# Mutating a minibinder against a Streptomyces DUF7768 protein

The target was a DUF7768 domain-containing protein from Streptomyces, possibly a single domain of it, and the binder was a 68-residue minibinder.

Target sequence: MIEAKPASPLLVYVACPSRMASRADEFQNVVVEGGHAPLNPFLAFPYPLFEGGPPGRERTLEWCCRLIDICDEVWLFGISAGTLFEVQHLLSRGRRKDLRDFTDVYDDEVETRRFELEQLIAQA

Starting binder sequence: SLFLLFLRYVRQNIGSTEAEIQAAKEEFRAEARRRAESEGQLAFVEEMAGDFRASVLVMRDQAQRAQQ

Backbone model:
């Protein structure tokens, strides 16, 4: 390999549905190969200690939104209620330019879920 | 879009009591299920319903922080 990856100035939030959690390492590697530092919420908030534990879903989602606020970009790998709410949060901050949509490559769900994302972006 | 409908119900309830939030969740679920056209969309409606209270509380907290 003759190309070096550039030094990464970006911190990238990995937005991934829980149904695709088994692939979160794959998505993290996509970020690393792009030359950036990934923030993987499944490593930051282990389910038994956070969403399924005393903090509960609401506190965990709040903390994920706070993580998005400190990241430079959000890379979206799949569409769910959770990731759409994270996108809504990013858009509410006027940060549409910071959203990178990879769902057409990685998410095998029905077209209608993509329509939901497109409508959310259009309404922003 | 089913998600925009969800957000409308969530936003309308950032000032609501727990009982009102639960009632709004069921109203959203019923309306969204009437609009759903596939098993995939029905599953998505249940996902959103499961996230309803948490989404209200997050949006409420965000609104409160914006006032500080």

All structures were computed, and each mutation's effect on binding was estimated from the modelled interface rather than measured.

## The site

The starting binder met a mostly helical surface. Its N-terminus and helix 1 lay against target E116, which formed hydrogen bonds with binder S1 and the backbones of L2 and F3. Binder F3, L4 and L7 covered a patch including target L84, F85, Q88 and L120.

Along binder helix 3, F44 and E47 rested on target S80 and A81, A54 sat against target R57 and E58, and V58 met target L61, E62 and F85. Binder E47, D51, R53 and R65 formed salt bridges with target R113, R57, E58 and E62, respectively.

Each trial was built on, and compared with, the best design so far, called the template.

## Trial 1: D to R at position 61

Mutating D to R at position 61 was expected to enhance affinity greatly. On helix 3, the aspartate had held a negative charge near target E62. Arginine instead lay against E62 and formed a salt bridge with it, although it also approached the positive target R59. Relief of the repulsion between two acids was a likely cause, and this trial alone could not show whether the new bridge added anything. R61 entered the template.

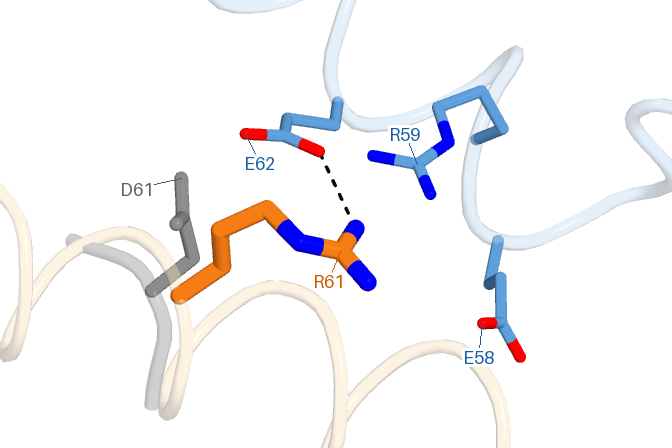
D to R at position 61, with the old side chain in gray, the new one in orange, and target E58, R59 and E62 in blue. In every panel, a dashed line is a polar contact in that particular model; some don't hold up in repeat predictions, and the text doesn't count them.

## Trial 2: S to T at position 1 and F to Y at position 3

With S to T at position 1 and F to Y at position 3, the modelled interface deteriorated sharply. Both original residues had hydrogen-bonded to target E116, and F3 had nestled against target L84 and L120. Neither replacement kept a consistent contact, and the binder shifted on the target. Tyrosine's hydroxyl may have suited the leucine patch poorly, or branched threonine may have disturbed the N-terminus, but the effects were not separated. The template was kept.

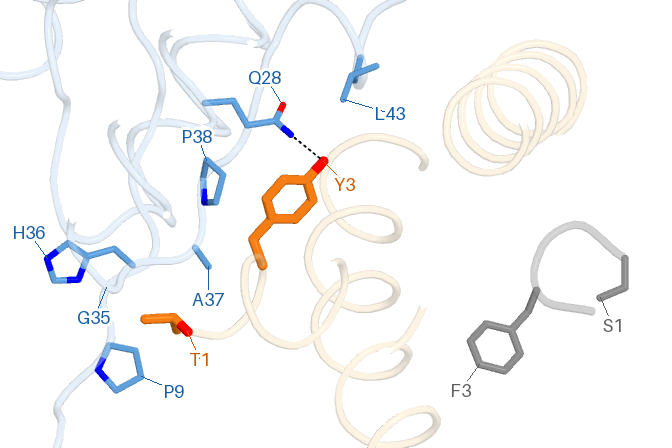
S to T at position 1 and F to Y at position 3, with target residues including Q28, H36, P38 and L43.

## Trial 3: D to Y at position 51

The design with D to Y at position 51 ranked worse. The helix 3 aspartate had formed a salt bridge with target R57. Tyrosine lay against target R57, A81 and G82, and the backbone of binder G50 gained a hydrogen bond to R57. The broader contact apparently did not repay the lost charge pair, so D51 stayed.

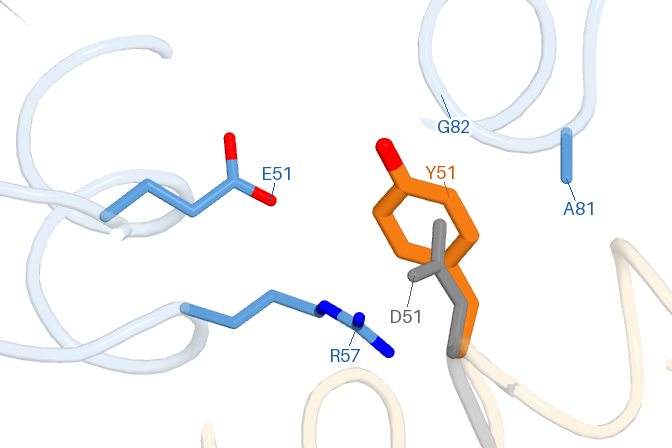
D to Y at position 51, with target E51, R57, A81 and G82.

## Trial 4: L to A at position 2 and R to T at position 61

Combining L to A at position 2 with R to T at position 61 gave a large predicted loss. Binder L2 had made a backbone hydrogen bond to target E116, and R61 had paired with target E62. The variant could not be placed reliably on the target, leaving no new contacts to interpret. Either a changed start to helix 1 or threonine's weak helix-forming tendency could have contributed. Neither mutation was retained.

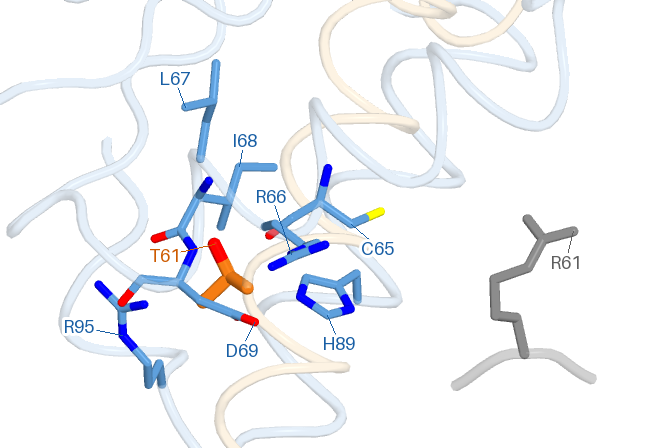
R to T at position 61, with target residues including C65, R66, D69 and H89.

## Trial 5: M to V at position 48

The calculation strongly disfavored M to V at position 48. Methionine had only grazed target A81, yet with valine no dependable binding arrangement emerged. So slight a contact did not explain the result. Valine branches close to the backbone and may have disturbed helix 3 or its packing within the binder. The template kept M48.

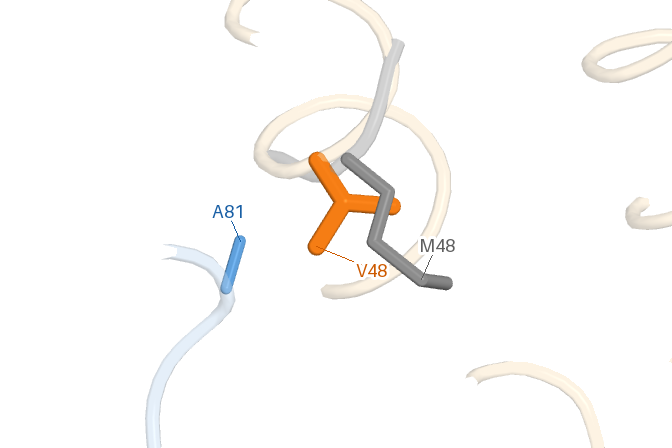
M to V at position 48, with target A81.

## Trial 6: V to F at position 58

Changing V to F at position 58 was expected to reduce affinity severely. This helix 3 valine had fitted among target E58, L61, E62 and F85, whereas the variant's placement was uncertain. A space bounded by those side chains probably had too little room for a rigid aromatic ring. V58 was retained.

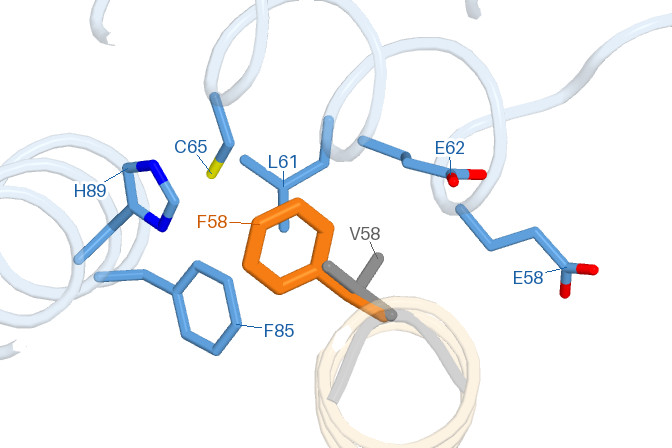
V to F at position 58, with target E58, L61, E62, C65, F85 and H89.

## Trial 7: L to I at position 2

A steep predicted loss followed L to I at position 2. Leucine's contact had been its backbone hydrogen bond to target E116, and the isoleucine variant gave no trustworthy complex. Either residue could in principle make that bond, so the contact alone was no explanation. Side-chain shape may have influenced how the first turn of helix 1 was presented, which could also apply to alanine in trial 4. L2 stayed.

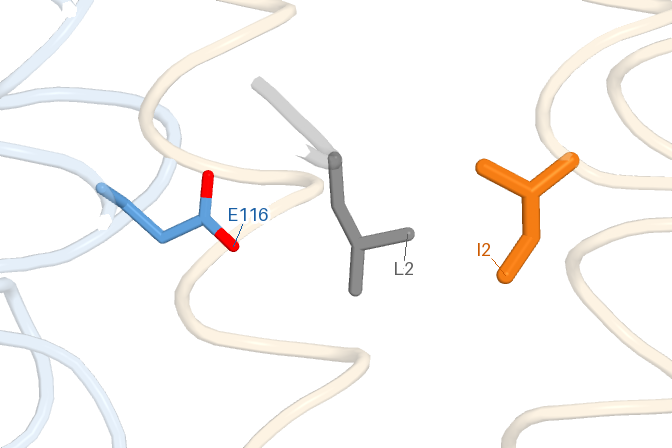
L to I at position 2, with target E116.

## Trial 8: Q to E at position 22 and E to P at position 39

Together, Q to E at position 22 and E to P at position 39 were favored by the calculation. Position 22 in helix 2 and position 39 in helix 3 made no lasting contact with the target before or after. The only contact change was that binder F3 stopped resting against target E116, which did not explain a gain. An effect on the binder's own fold was possible, but neither mutation could be credited alone. Both joined R61 in the template.

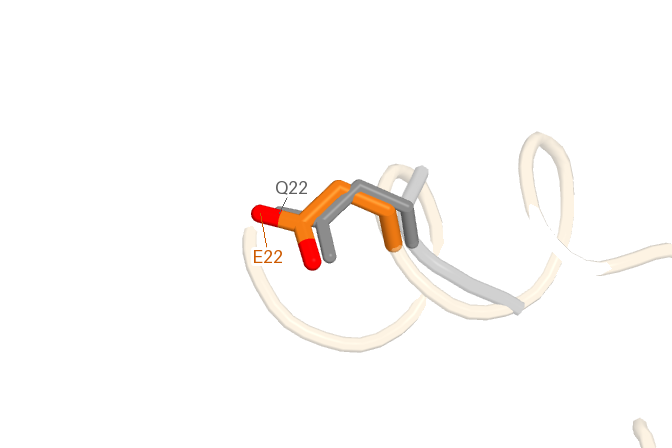
Q to E at position 22, with no target residue near enough to be drawn.

## Trial 9: A to P at position 54

The variant carrying A to P at position 54 ranked far worse. Alanine had tucked against target R57 and E58, and proline maintained neither contact. Farther along, binder V58 lost touch with target E58, and binder Q62 lost its hydrogen bond to target H89, although binder F3 and F44 gained some packing. Proline lacks the amide hydrogen needed within a helix, so it probably distorted helix 3. It was discarded.

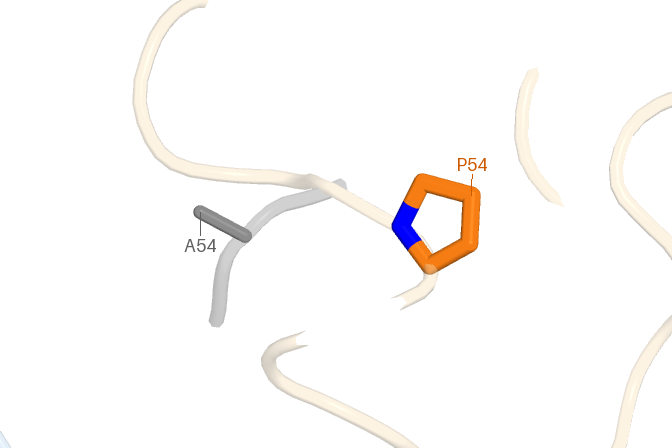
A to P at position 54, with no target residue near enough to be drawn.

## Trial 10: F to W at position 44 and D to T at position 51

The pair F to W at position 44 and D to T at position 51 was heavily disfavored by the calculation. On helix 3, F44 had leaned on target S80, R113 and E116, while D51 had paired with target R57. No convincing placement was found for the variant. Losing that charge pair may have hurt, as in trial 3, but tryptophan's bulk could equally have been responsible. The template was unchanged.

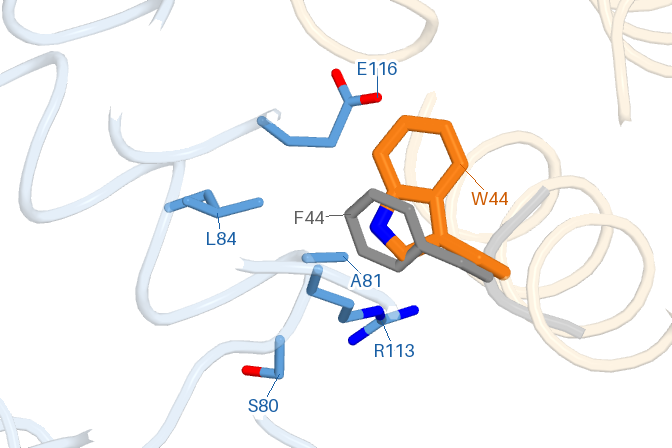
F to W at position 44, with target S80, A81, L84, R113 and E116.

## Trial 11: R to K at position 11

Predicted affinity was essentially unchanged by R to K at position 11. The template's arginine reached from helix 1 to hydrogen-bond with target Q88, while the shorter lysine made no persistent contact. That bond therefore seemed to contribute little. With no advantage to lysine, R11 remained.

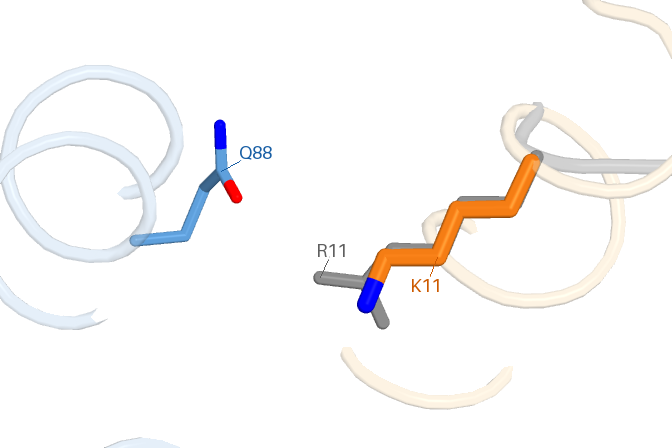
R to K at position 11, with target Q88.

## Trial 12: R to A at position 61

With R to A at position 61, the design ranked about the same. Alanine only brushed target E62, giving up arginine's salt bridge and packing but also avoiding the like charge of target R59. This suggested that the gain in trial 1 came mainly from removing aspartate, with arginine's attractions and repulsion perhaps offsetting each other. The template kept R61.

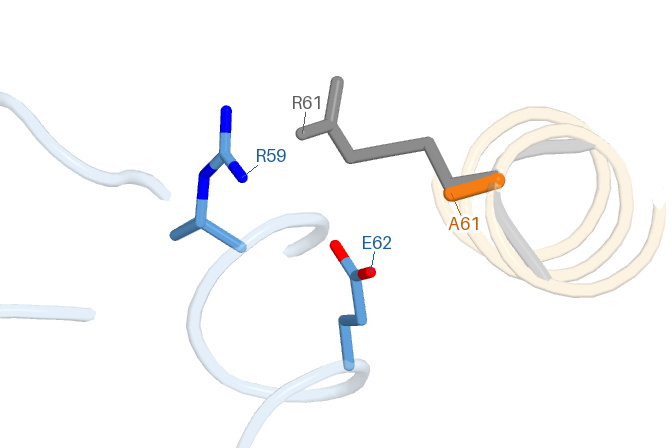
R to A at position 61, with target R59 and E62.

## Trial 13: R to K at position 65

The calculation was indifferent to R to K at position 65. Near the end of helix 3, both side chains formed a salt bridge with target E62 and sat close to the positive target R66. Preserving the charge apparently preserved that balance. R65 was left in place.

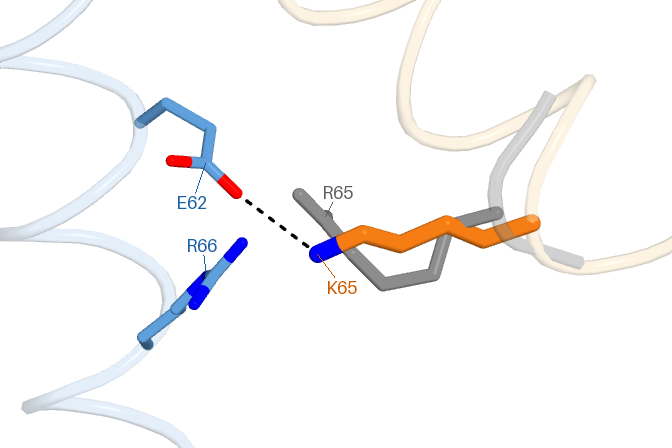
R to K at position 65, with target E62 and R66.

## Trial 14: E to D at position 47

The modelled interface held roughly steady after E to D at position 47. The shorter acid on helix 3 kept both the hydrogen bond to the backbone of target A81 and the salt bridge with target R113. It lost only the packing against target S80, which appeared dispensable. E47 stayed in the template.

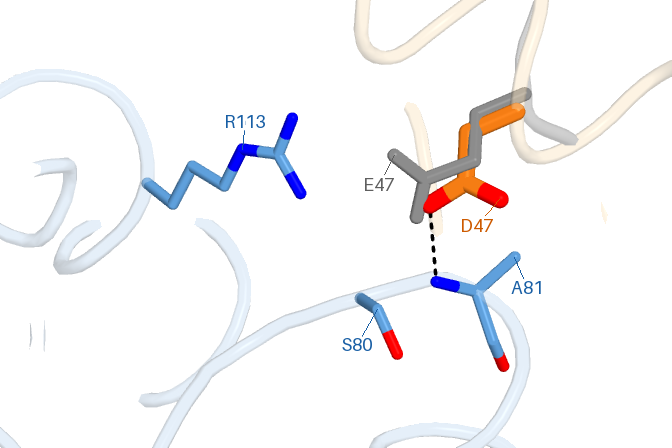
E to D at position 47, with target S80, A81 and R113.

## Trial 15: M to L at position 48

No clear predicted gain or loss came from M to L at position 48. Leucine sat more fully against target A81, and binder F3, F44 and D51 gained contacts with target Q88, L84 and A81, respectively, without evident benefit. Leucine and methionine both suit helices better than valine, which may explain the contrast with trial 5. M48 was kept.

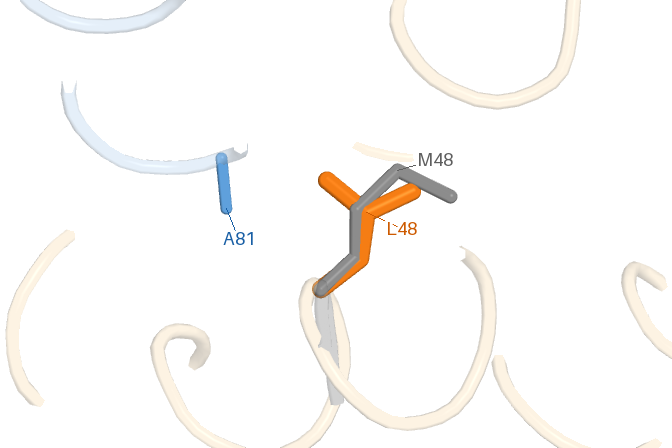
M to L at position 48, with target A81.

## Trial 16: L to Y at position 7

Mutating L to Y at position 7 was expected to reduce affinity greatly. Both residues lay against target Q88, while the variant added contacts from binder F3 to target F85 and from binder F44 to target A81 and L84. These contacts did not account for the loss, although the larger, more polar ring may have fitted poorly on this face of helix 1. The mutation was dropped.

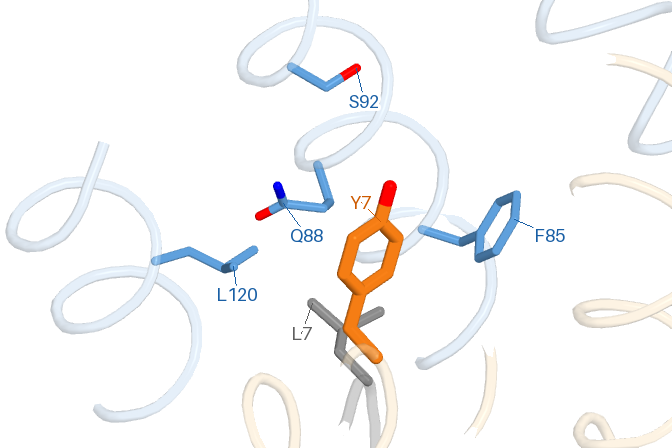
L to Y at position 7, with target F85, Q88, S92 and L120.

## The resulting design

The best design was the template from trial 8, carrying Q to E at position 22, E to P at position 39 and D to R at position 61. It ranked far better than the start, and its interface was predicted with confidence.

Final binder sequence: SLFLLFLRYVRQNIGSTEAEIEAAKEEFRAEARRRAESPGQLAFVEEMAGDFRASVLVMRRQAQRAQQ

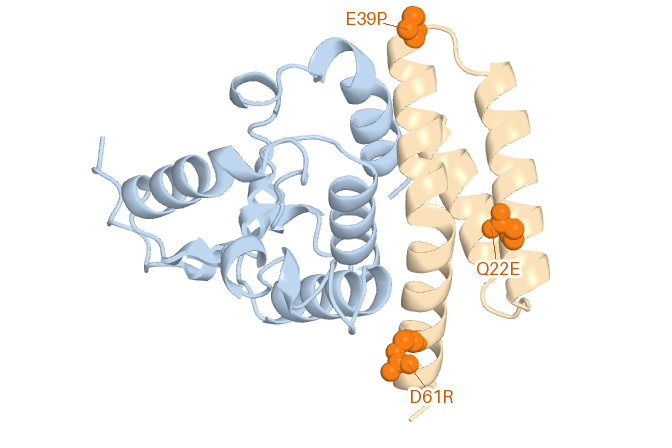
The whole final complex, with the target in pale blue, the binder in pale orange and the side chains that differ from the start as orange spheres.

## What this target wants from a binder

On helix 1, the predictions favored an N-terminus that hydrogen-bonded to target E116, with leucine at binder position 2. Nonpolar F3, L4 and L7 then covered the surface around target L84, Q88 and L120.

On helix 3, they favored compact nonpolar residues at binder positions 54 and 58, and methionine or leucine at 48. Either acid served at binder position 47 opposite target R113, and aspartate was preferred at 51 opposite target R57. Binder F44 also carried packing contacts, though it was never mutated alone. Facing target E62, arginine or alanine served at binder position 61, and arginine or lysine at 65. Away from the interface, binder E22 and P39 were favored as a pair.

The predictions argued against aspartate at binder position 61, aromatic replacements at 7, 51 and 58, side chains branched near the backbone at 2 and 48, and proline at 54. Removing a charge conflict appeared to do more for the modelled interface than adding bulk or contacts.